# Designing a minibinder against a Roadblock/LAMTOR2 domain

The target is a Roadblock/LAMTOR2 domain-containing protein from a Chloroflexota bacterium.

Target sequence: MAGLGVTKHKENLKIRKNTLTRSCPYATVSAQSSAKNLPRLRNQERSEALAQSRTQQLVERLRNLQASSPDIEASAIVSVDGLTIASALPQGIEEDRVSAMSAAMLSLGERIASELGRGALEQVYIKGNQGYVVLMAVGEEAVLTALAREGAKLGLIFLDMRRAAEDIAKLL

Starting binder sequence: MKELLDEIEELGDEILLNGITYEGIRELRERIRELREEVAEAGGEEAEEYDKKARRYSELAGHYQYIYDRRHQ

The two are predicted to dock like this:
């Protein structure tokens, strides 16, 4: 029994081959000549640089959110699969756990809203005695998570996060 | 200025908790207008901080107005 896909973290669909977009991050076509090797290497380096630049833009959007909404103490962008895409979290917070919990909670909220006839989920917020956690969808593939201090005004938090989520969706 | 801001914050909370109504938006906007008038008369660094908050609540009121209009076309 070949468990090749089991060793991959994301189970990225193994690589398809035939109809892969050549200049996408998944360009994998072999080449005999060094010229073909050069383009493949340059495409991978270009793809990694673009991804790194996008991550920097996303972190900048998180920082802007926190600057314009001072009651937001920390924020992160998480894939719906529970992986961190970008974060502005303080040290001591485990990003992997926050990301997994954020994705699960939003998914459940979406199901509850749909199953109970409440329509599309607008946000989830969790009020603790030390502050809030607020979750919003970013497009179809990500979650914006924010931690807000006790005493935050949720109306302003929701407004700021909705705007940020819309802007972030354009970058994803 | 602080008393008006407190009222603005309470009106914002009421809309969030009890729903968006024409009267709620109108009242919120009126208090924002009054706060901005006090800011303009007072001037100075403290008044600027109140003006920032007034602008934030003006944005919120505009957002609530947009939602209200879509629900009551």
């Amino acid at each position: 029994m070949a468990g090749l896909g089991v060793t991959k973290h994301k189970e990225n669909l193994k690589i398809r081959k035939n109809t892969l977009t050549r200049s996408c991050p998944y360009a994998t076509v072999s080449a005999q000549s060094s010229a073909k090797n050069l383009p493949r290497l340059r495409n991978q380096e270009r793809s990694e640089a673009l991804a790194q630049s996008r991550t920097q833009q996303l972190v900048e959007r998180l920082r802007n959110l926190q600057a314009s909404s001072p009651d937001i103490e920390a924020s992160a962008i998480v894939s719906v699969d529970g992986l961190t895409i970008a974060s502005a979290l303080p040290q001591g917070i485990e990003e992997d756990r926050v990301s997994a919990m954020s994705a699960a909670m939003l998914s459940l909220g979406e199901r509850i809203a749909s199953e109970l006839g409440r329509g599309a989920l607008e946000q989830v917020y969790i009020k603790g005695n030390q502050g809030y956690v607020v979750l919003m969808a970013v497009g179809e593939e990500a979650v914006l998570t924010a931690l807000a201090r006790e005493g935050a005004k949720l109306g302003l938090i929701f407004l700021d996060m909705r705007r940020a989520a819309e802007d972030i969706a354009k970058l994803l | 200025m602080k008393e008006l801001l407190d009222e603005i914050e309470e009106l914002g909370d009421e809309i969030l908790l009890n729903g968006i109504t024409y009267e709620g938006i109108r009242e919120l906007r009126e208090r924002i207008r009054e706060l901005r008038e006090e800011v303009a008369e007072a001037g100075g660094e403290e008044a600027e901080e109140y003006d920032k908050k007034a602008r934030r609540y003006s944005e919120l009121a505009g957002h609530y107005q947009y939602i209200y209009d879509r629900r009551h076309q």

Every structure and every change in binding described here is computed, and none has been checked by measurement.

## Step 1: Y57→H, Y64→Q

In the starting binder, our first incumbent, Y57 on helix 3 rests against target L156, while Y64 grazes target G155. Is the Y57→H, Y64→Q variant predicted to bind more strongly?

No, it appears to bind much more weakly, and it cannot be placed reliably on the target. Smaller, more polar side chains may cover this patch less well, though neither substitution is tested alone.

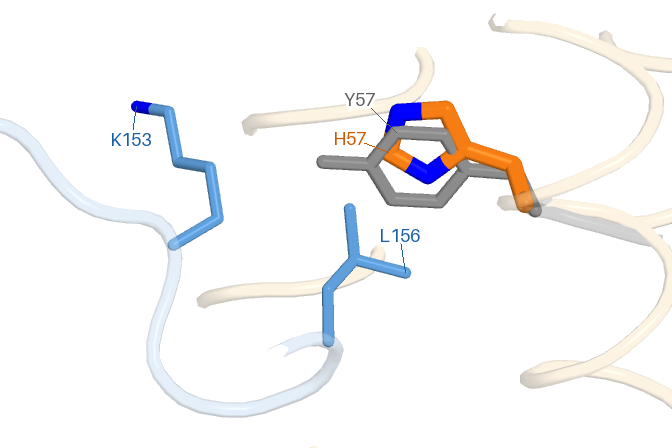
Y57→H laid onto the incumbent's pose, with the old side chain gray, the new one orange and target K153 and L156 blue. In every panel, a dashed line is a polar contact in that particular model; the text follows the consensus of the predictions, so the two can differ.

## Step 2: D13→Q, E59→Q

Binder D13 and E59 form salt bridges with target K153 and R163, respectively. If we introduce D13→Q and E59→Q, does predicted binding go down?

Yes, it drops sharply, leaving no dependable model of the complex. Glutamine is polar but uncharged, so losing both salt bridges is a plausible cause.

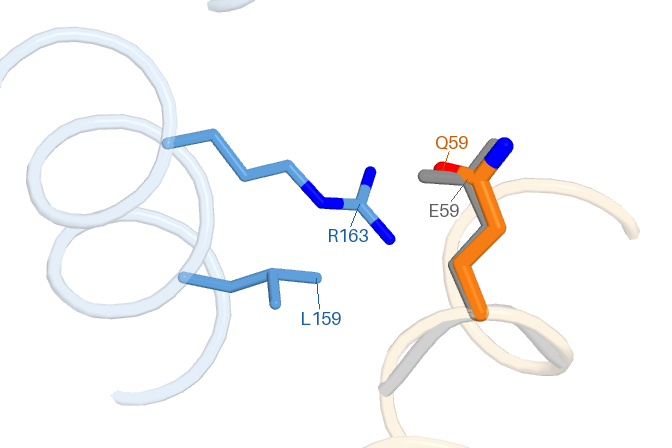
E59→Q overlaid on the incumbent's pose, beside target L159 and R163.

## Step 3: L60→S, Y64→Q

Binder L60 nestles against target G155, L156 and L159, while Y64 only brushes that glycine. For predicted binding, is L60→S with Y64→Q an upgrade or a downgrade?

A large downgrade, with no clear binding position. Suspicion falls on L60→S, since the leucine has more contact to lose, but the pair cannot settle this.

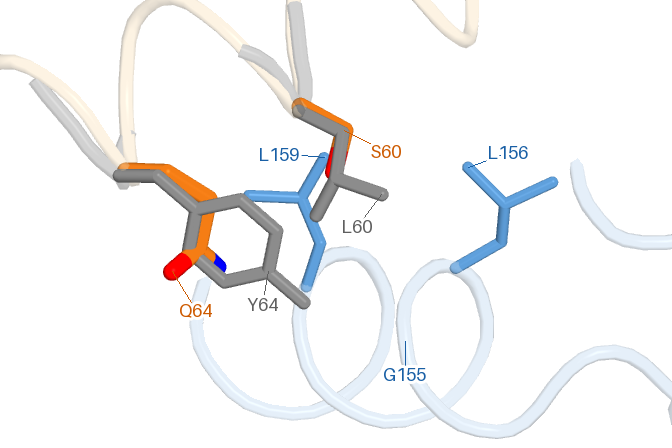
L60→S and Y64→Q set onto the incumbent's pose, near target G155, L156 and L159.

## Step 4: L60→S

Here L60→S alone replaces the binder leucine that meets target G155, L156 and L159. Is this variant predicted to bind more strongly?

No, it appears far weaker, and its placement is again uncertain. This substitution is enough to do the damage, probably because small, polar serine cannot cover a nonpolar stretch of the target helix.

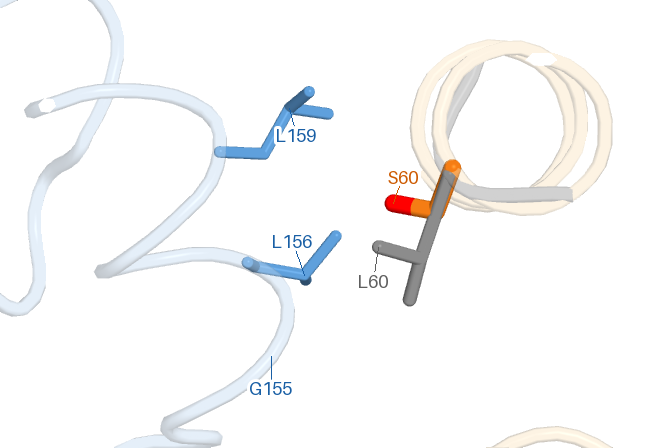
L60→S superimposed on the incumbent's pose, with target G155, L156 and L159.

## Step 5: E59→S

Binder E59 lies along target R163 and forms a salt bridge with it. If we introduce E59→S, does predicted binding go down?

Yes, it drops. S59 only skims target L159 and R163, while binder R56 gains a hydrogen bond to target S69. That bond apparently cannot make up for the lost charge pair.

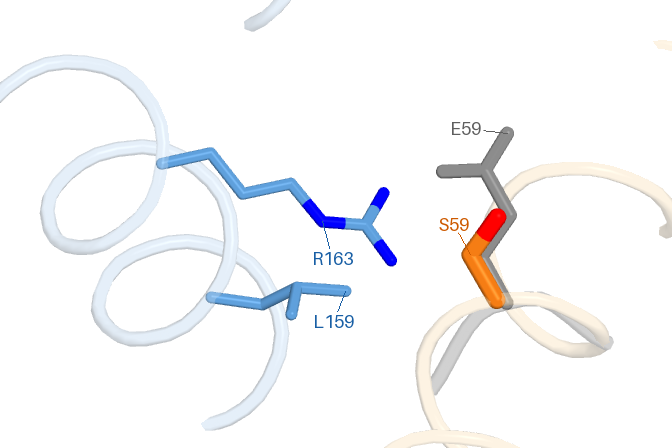
E59→S beside target L159 and R163.

## Step 6: L16→I, Y57→E, Y64→D

Binder L16, on helix 1, contacts target L154 and F158. Binder Y57 meets target L156, and Y64 brushes target G155. Is combining L16→I, Y57→E and Y64→D a predicted upgrade or downgrade?

A steep downgrade, with no trustworthy contacts to inspect. Placing acids beside a nonpolar surface may be costly, although the reshaped side chain at 16 could contribute.

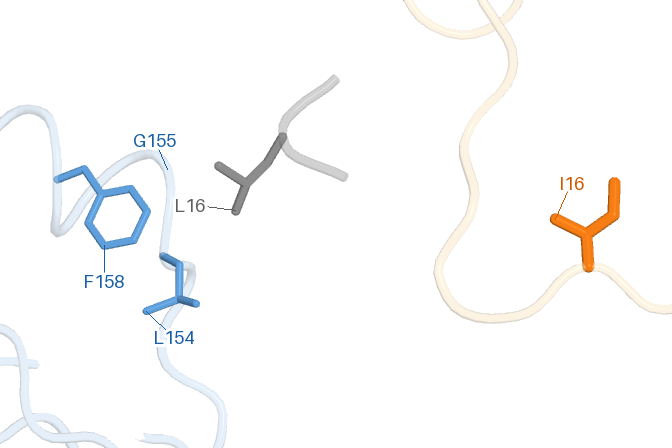
L16→I laid onto the incumbent's pose, near target L154, G155 and F158.

## Step 7: L16→Y, R56→K, L60→N

Binder L16 touches target L154 and F158, R56 pairs with target D160, and L60 covers target G155, L156 and L159. Is the L16→Y, R56→K, L60→N variant predicted to bind more strongly?

No, it appears much weaker, and no convincing complex emerges. Given step 4, a polar residue at 60 is a likely contributor, while the other effects remain unresolved.

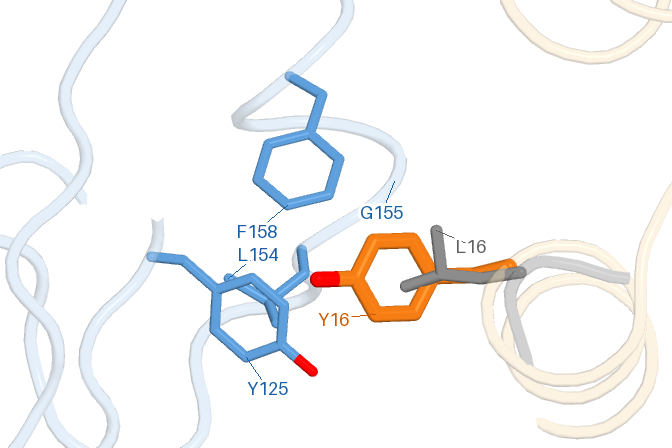
L16→Y overlaid on the incumbent's pose, with target Y125, L154, G155 and F158.

## Step 8: L16→K, R56→Y

Binder L16 sits against target L154 and F158, and R56 makes a salt bridge to target D160. With L16→K and R56→Y, does predicted binding go down?

Yes, it falls a long way, and the binding geometry is unclear. Lysine brings charge to a greasy patch and tyrosine cannot keep the salt bridge, so either could be responsible.

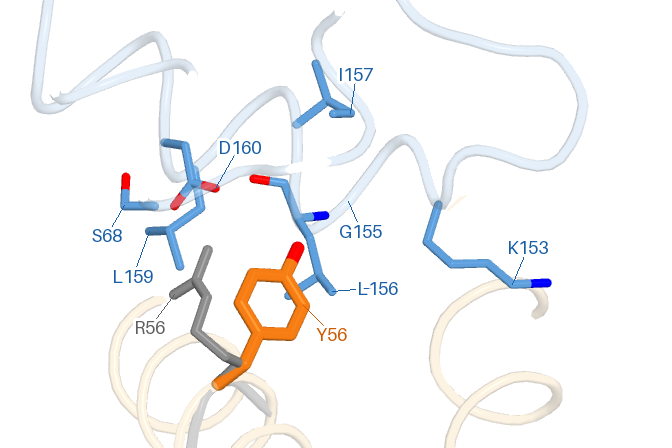
R56→Y set onto the incumbent's pose, among target residues including L156, L159 and D160.

## Step 9: D13→A, E37→R, A42→S

Binder D13 pairs with target K153, whereas E37 and A42, on binder helix 2, make no lasting contact. Is the D13→A, E37→R, A42→S variant a predicted upgrade or downgrade?

A downgrade, without a reliable placement. Removing the D13 carboxylate is the most direct explanation, but indirect effects from helix 2 remain possible.

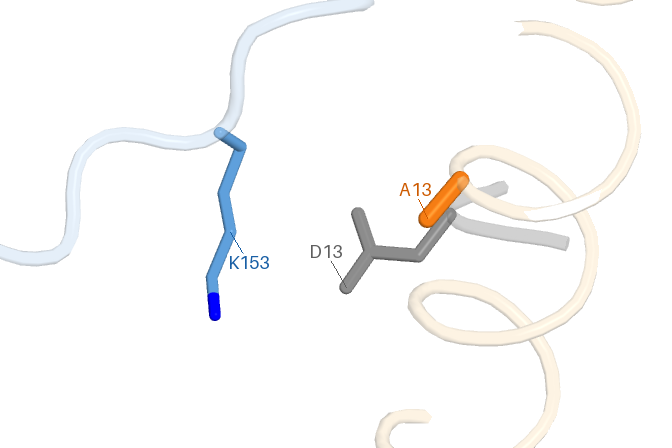
D13→A near target K153.

## Step 10: R56→E

R56→E reverses the charge of the binder residue paired with target D160. Is this variant predicted to bind more strongly?

No, it appears far weaker and has no well-defined position on the target. An attraction has probably become a repulsion, suggesting that positive charge at 56 matters.

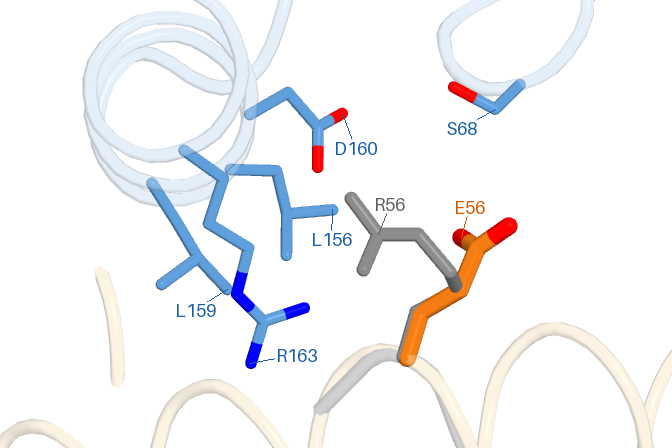
R56→E superimposed on the incumbent's pose, with target S68, L156, L159, D160 and R163.

## Step 11: R56→F, Y57→I, E59→Y

Binder R56 and E59 form salt bridges with target D160 and R163, and Y57 leans on target L156. If we introduce R56→F, Y57→I and E59→Y, does predicted binding go down?

Yes, it drops heavily, and the new contacts cannot be established. The aromatic rings are presumably poor replacements for two complementary charges, though Y57→I may also cost something.

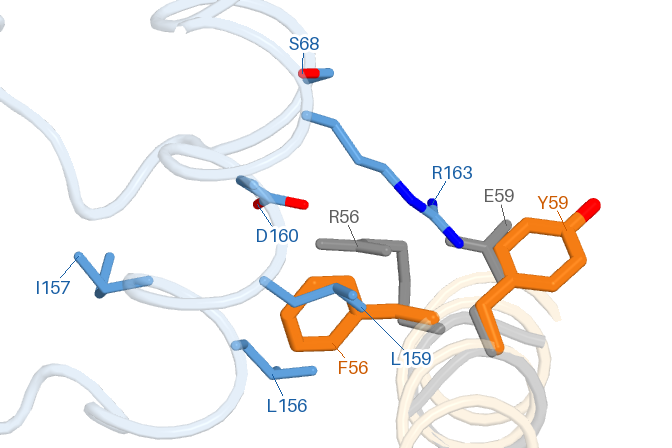
R56→F and E59→Y laid onto the incumbent's pose, near target residues including D160 and R163.

## Step 12: E9→K, D13→F, R56→M

Binder E9 touches target K153, while D13 and R56 form salt bridges with target K153 and D160. Is the E9→K, D13→F, R56→M variant a predicted upgrade or downgrade?

A major downgrade, with no credible bound arrangement. Neither salt bridge can survive, and K9 may repel the target lysine. The starting design remains the incumbent.

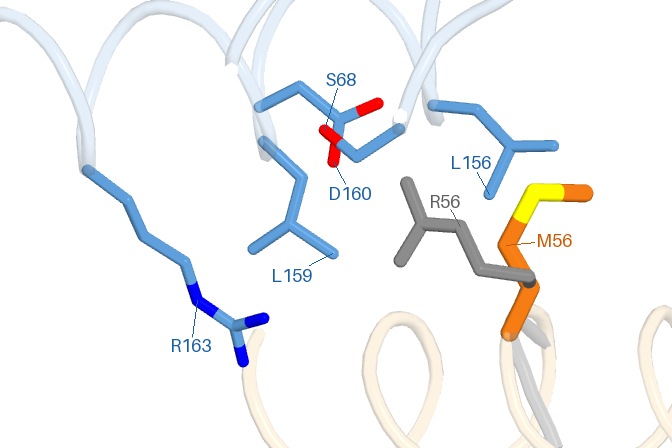
R56→M overlaid on the incumbent's pose, with target S68, L156, L159, D160 and R163.

## Step 13: I8→V, H63→V

Binder I8 has no persistent target contact, and H63 rests on target L159. Is the I8→V, H63→V variant predicted to bind more strongly?

Yes, it appears stronger, and both substitutions pass into the new incumbent. V8 stays out of contact, while V63 meets target R162. Binder D13 trades its salt bridge with target K153 for hydrogen bonds to the backbone of target L154 and G155, and also nestles against L154. A carboxylate suits the exposed backbone amides at the start of a helix, so this shift may help, but neither substitution can be credited alone.

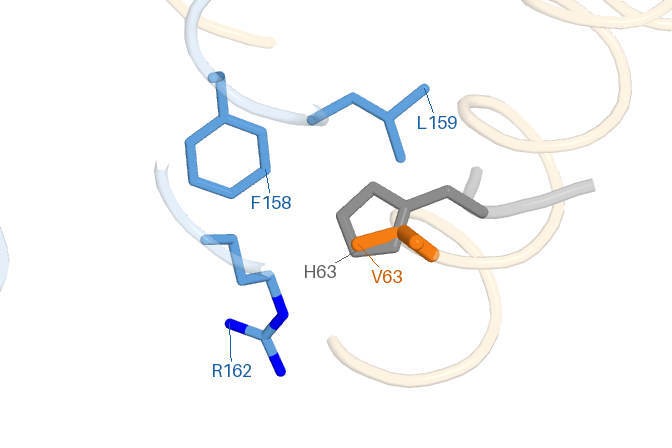
H63→V beside target F158, L159 and R162.

## Step 14: L16→M, L60→I, V63→L

In this incumbent, L16 contacts target Y125, L154 and F158, L60 contacts target G155 and L159, and V63 contacts target R162. With L16→M, L60→I and V63→L, does predicted binding go down?

Yes, it drops sharply, and the complex is no longer modelled with certainty. All three remain hydrophobic, which suggests that shape matters too. For example, isoleucine branches close to the backbone and may fit poorly at 60.

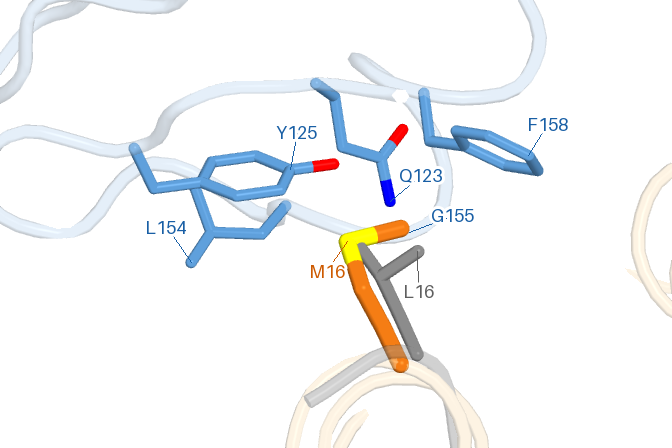
L16→M set onto the incumbent's pose, with target Q123, Y125, L154, G155 and F158.

## Step 15: D13→H, Y57→M, E59→Q

Binder D13 hydrogen-bonds to the target backbone at L154 and G155, and Y57 touches target L156. Binder E59 lies against target L159 and pairs with R163. Is the D13→H, Y57→M, E59→Q variant a predicted upgrade or downgrade?

A severe downgrade, with the placement left in doubt. Losing both acids probably disrupts the backbone bonds and the salt bridge, while the share of Y57→M is unknown.

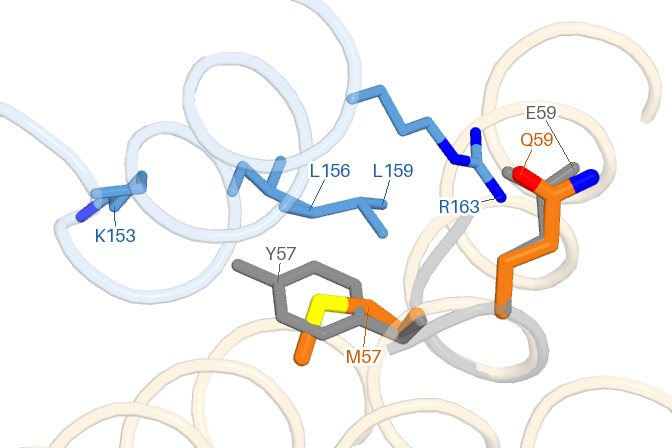
E59→Q and Y57→M laid onto the incumbent's pose, near target K153, L156, L159 and R163.

## Step 16: G62→D

Binder G62, on helix 3, makes no sustained contact with the target. Is the G62→D variant predicted to bind more strongly?

Yes, it appears stronger and becomes the incumbent. D62 has no lasting target partner either, so contacts do not explain the gain. Replacing flexible glycine might steady the helix, or the charge might complement the target's arginines from a distance.

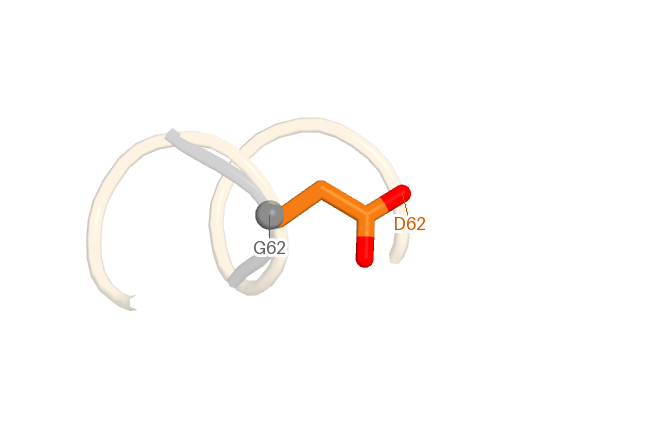
G62→D, with no target residue close enough to be drawn.

## Step 17: E9→W

Binder E9 now lies against target K153 and forms a salt bridge with it. If we introduce E9→W, does predicted binding go down?

Yes, it drops, so E9 stays. W9 touches target G151 and K153, but the salt bridge is gone and binder D13 loses its contact with that lysine. Charge pairing seems worth more here than a large ring.

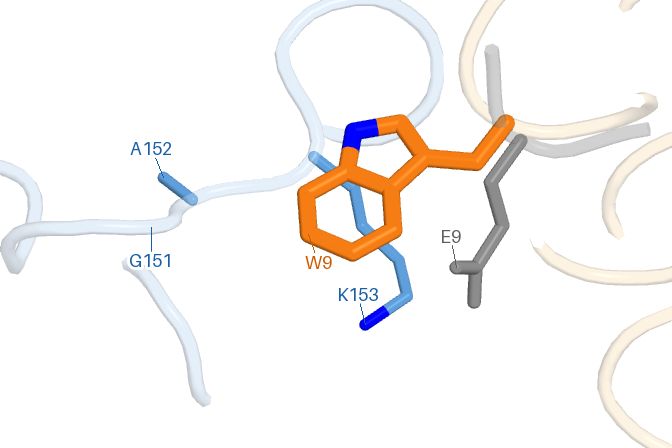
E9→W beside target G151, A152 and K153.

## Step 18: I15→L, L16→A, V63→E

Binder I15 has no regular target partner, L16 meets target Y125, L154 and F158, and V63 touches target R162. Is the I15→L, L16→A, V63→E variant a predicted upgrade or downgrade?

An upgrade, and all three substitutions are kept. L15 stays off the interface. A16 retains only target F158, while neighbouring binder L17 gains target Y125 and F158. E63 rests on target L159 and forms a salt bridge with R162, and binder L60 regains target L156.

In exchange, binder Y64 and I67 lose touch with target F158, and E59 no longer lies along target R163, though their salt bridge persists. The new charge pair and the room alanine leaves for L17 may both help, but their effects are not separated.

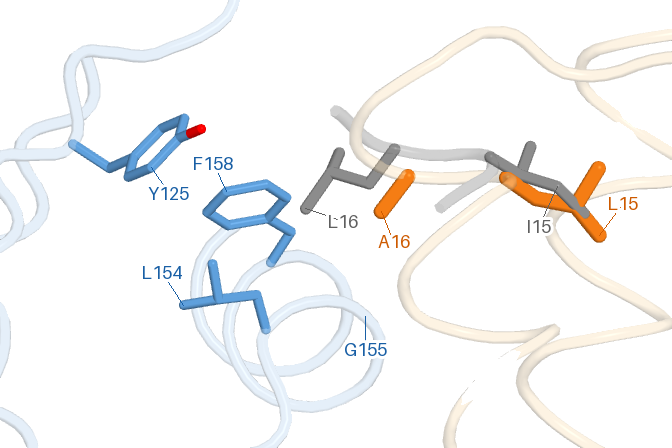
L16→A and I15→L near target Y125, L154, G155 and F158.

## What this target wants from a binder

The best design comes from step 18 and is predicted to bind far better than the start. It carries I8→V, I15→L, L16→A, G62→D and H63→E, the last by way of valine.

Final binder sequence: MKELLDEVEELGDELALNGITYEGIRELRERIRELREEVAEAGGEEAEEYDKKARRYSELADEYQYIYDRRHQ

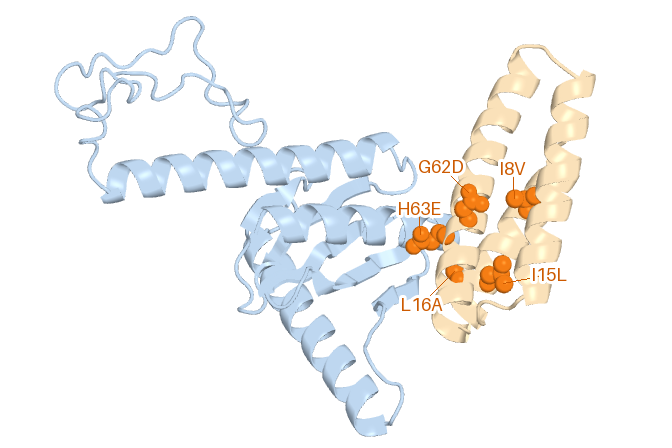
The final complex, with the target pale blue, the binder pale orange and side chains that differ from the start as orange spheres.

The predictions favor a nonpolar centre fitted to the target helix. Binder L60 covers target G155, L156 and L159, with binder Y57 alongside. On helix 1, a small residue at 16 is acceptable when L17 covers target Y125, L154 and F158.

Around this centre, they favor complementary charges: arginine at binder 56 for target D160, and glutamates at binder 9, 59 and 63 for target K153, R163 and R162. Aspartate at binder 13 suits the target backbone at L154 and G155. Binder R71 also pairs with target E122, though no step tests it, and aspartate is favored over glycine at binder 62 without direct contact.

Single substitutions argue most clearly against serine at binder 60, charge reversal at 56, and replacing the acid at 9 with tryptophan or at 59 with serine. Preferences at 13, 16, 57 and 63 are less certain, because those positions change only in combination with others.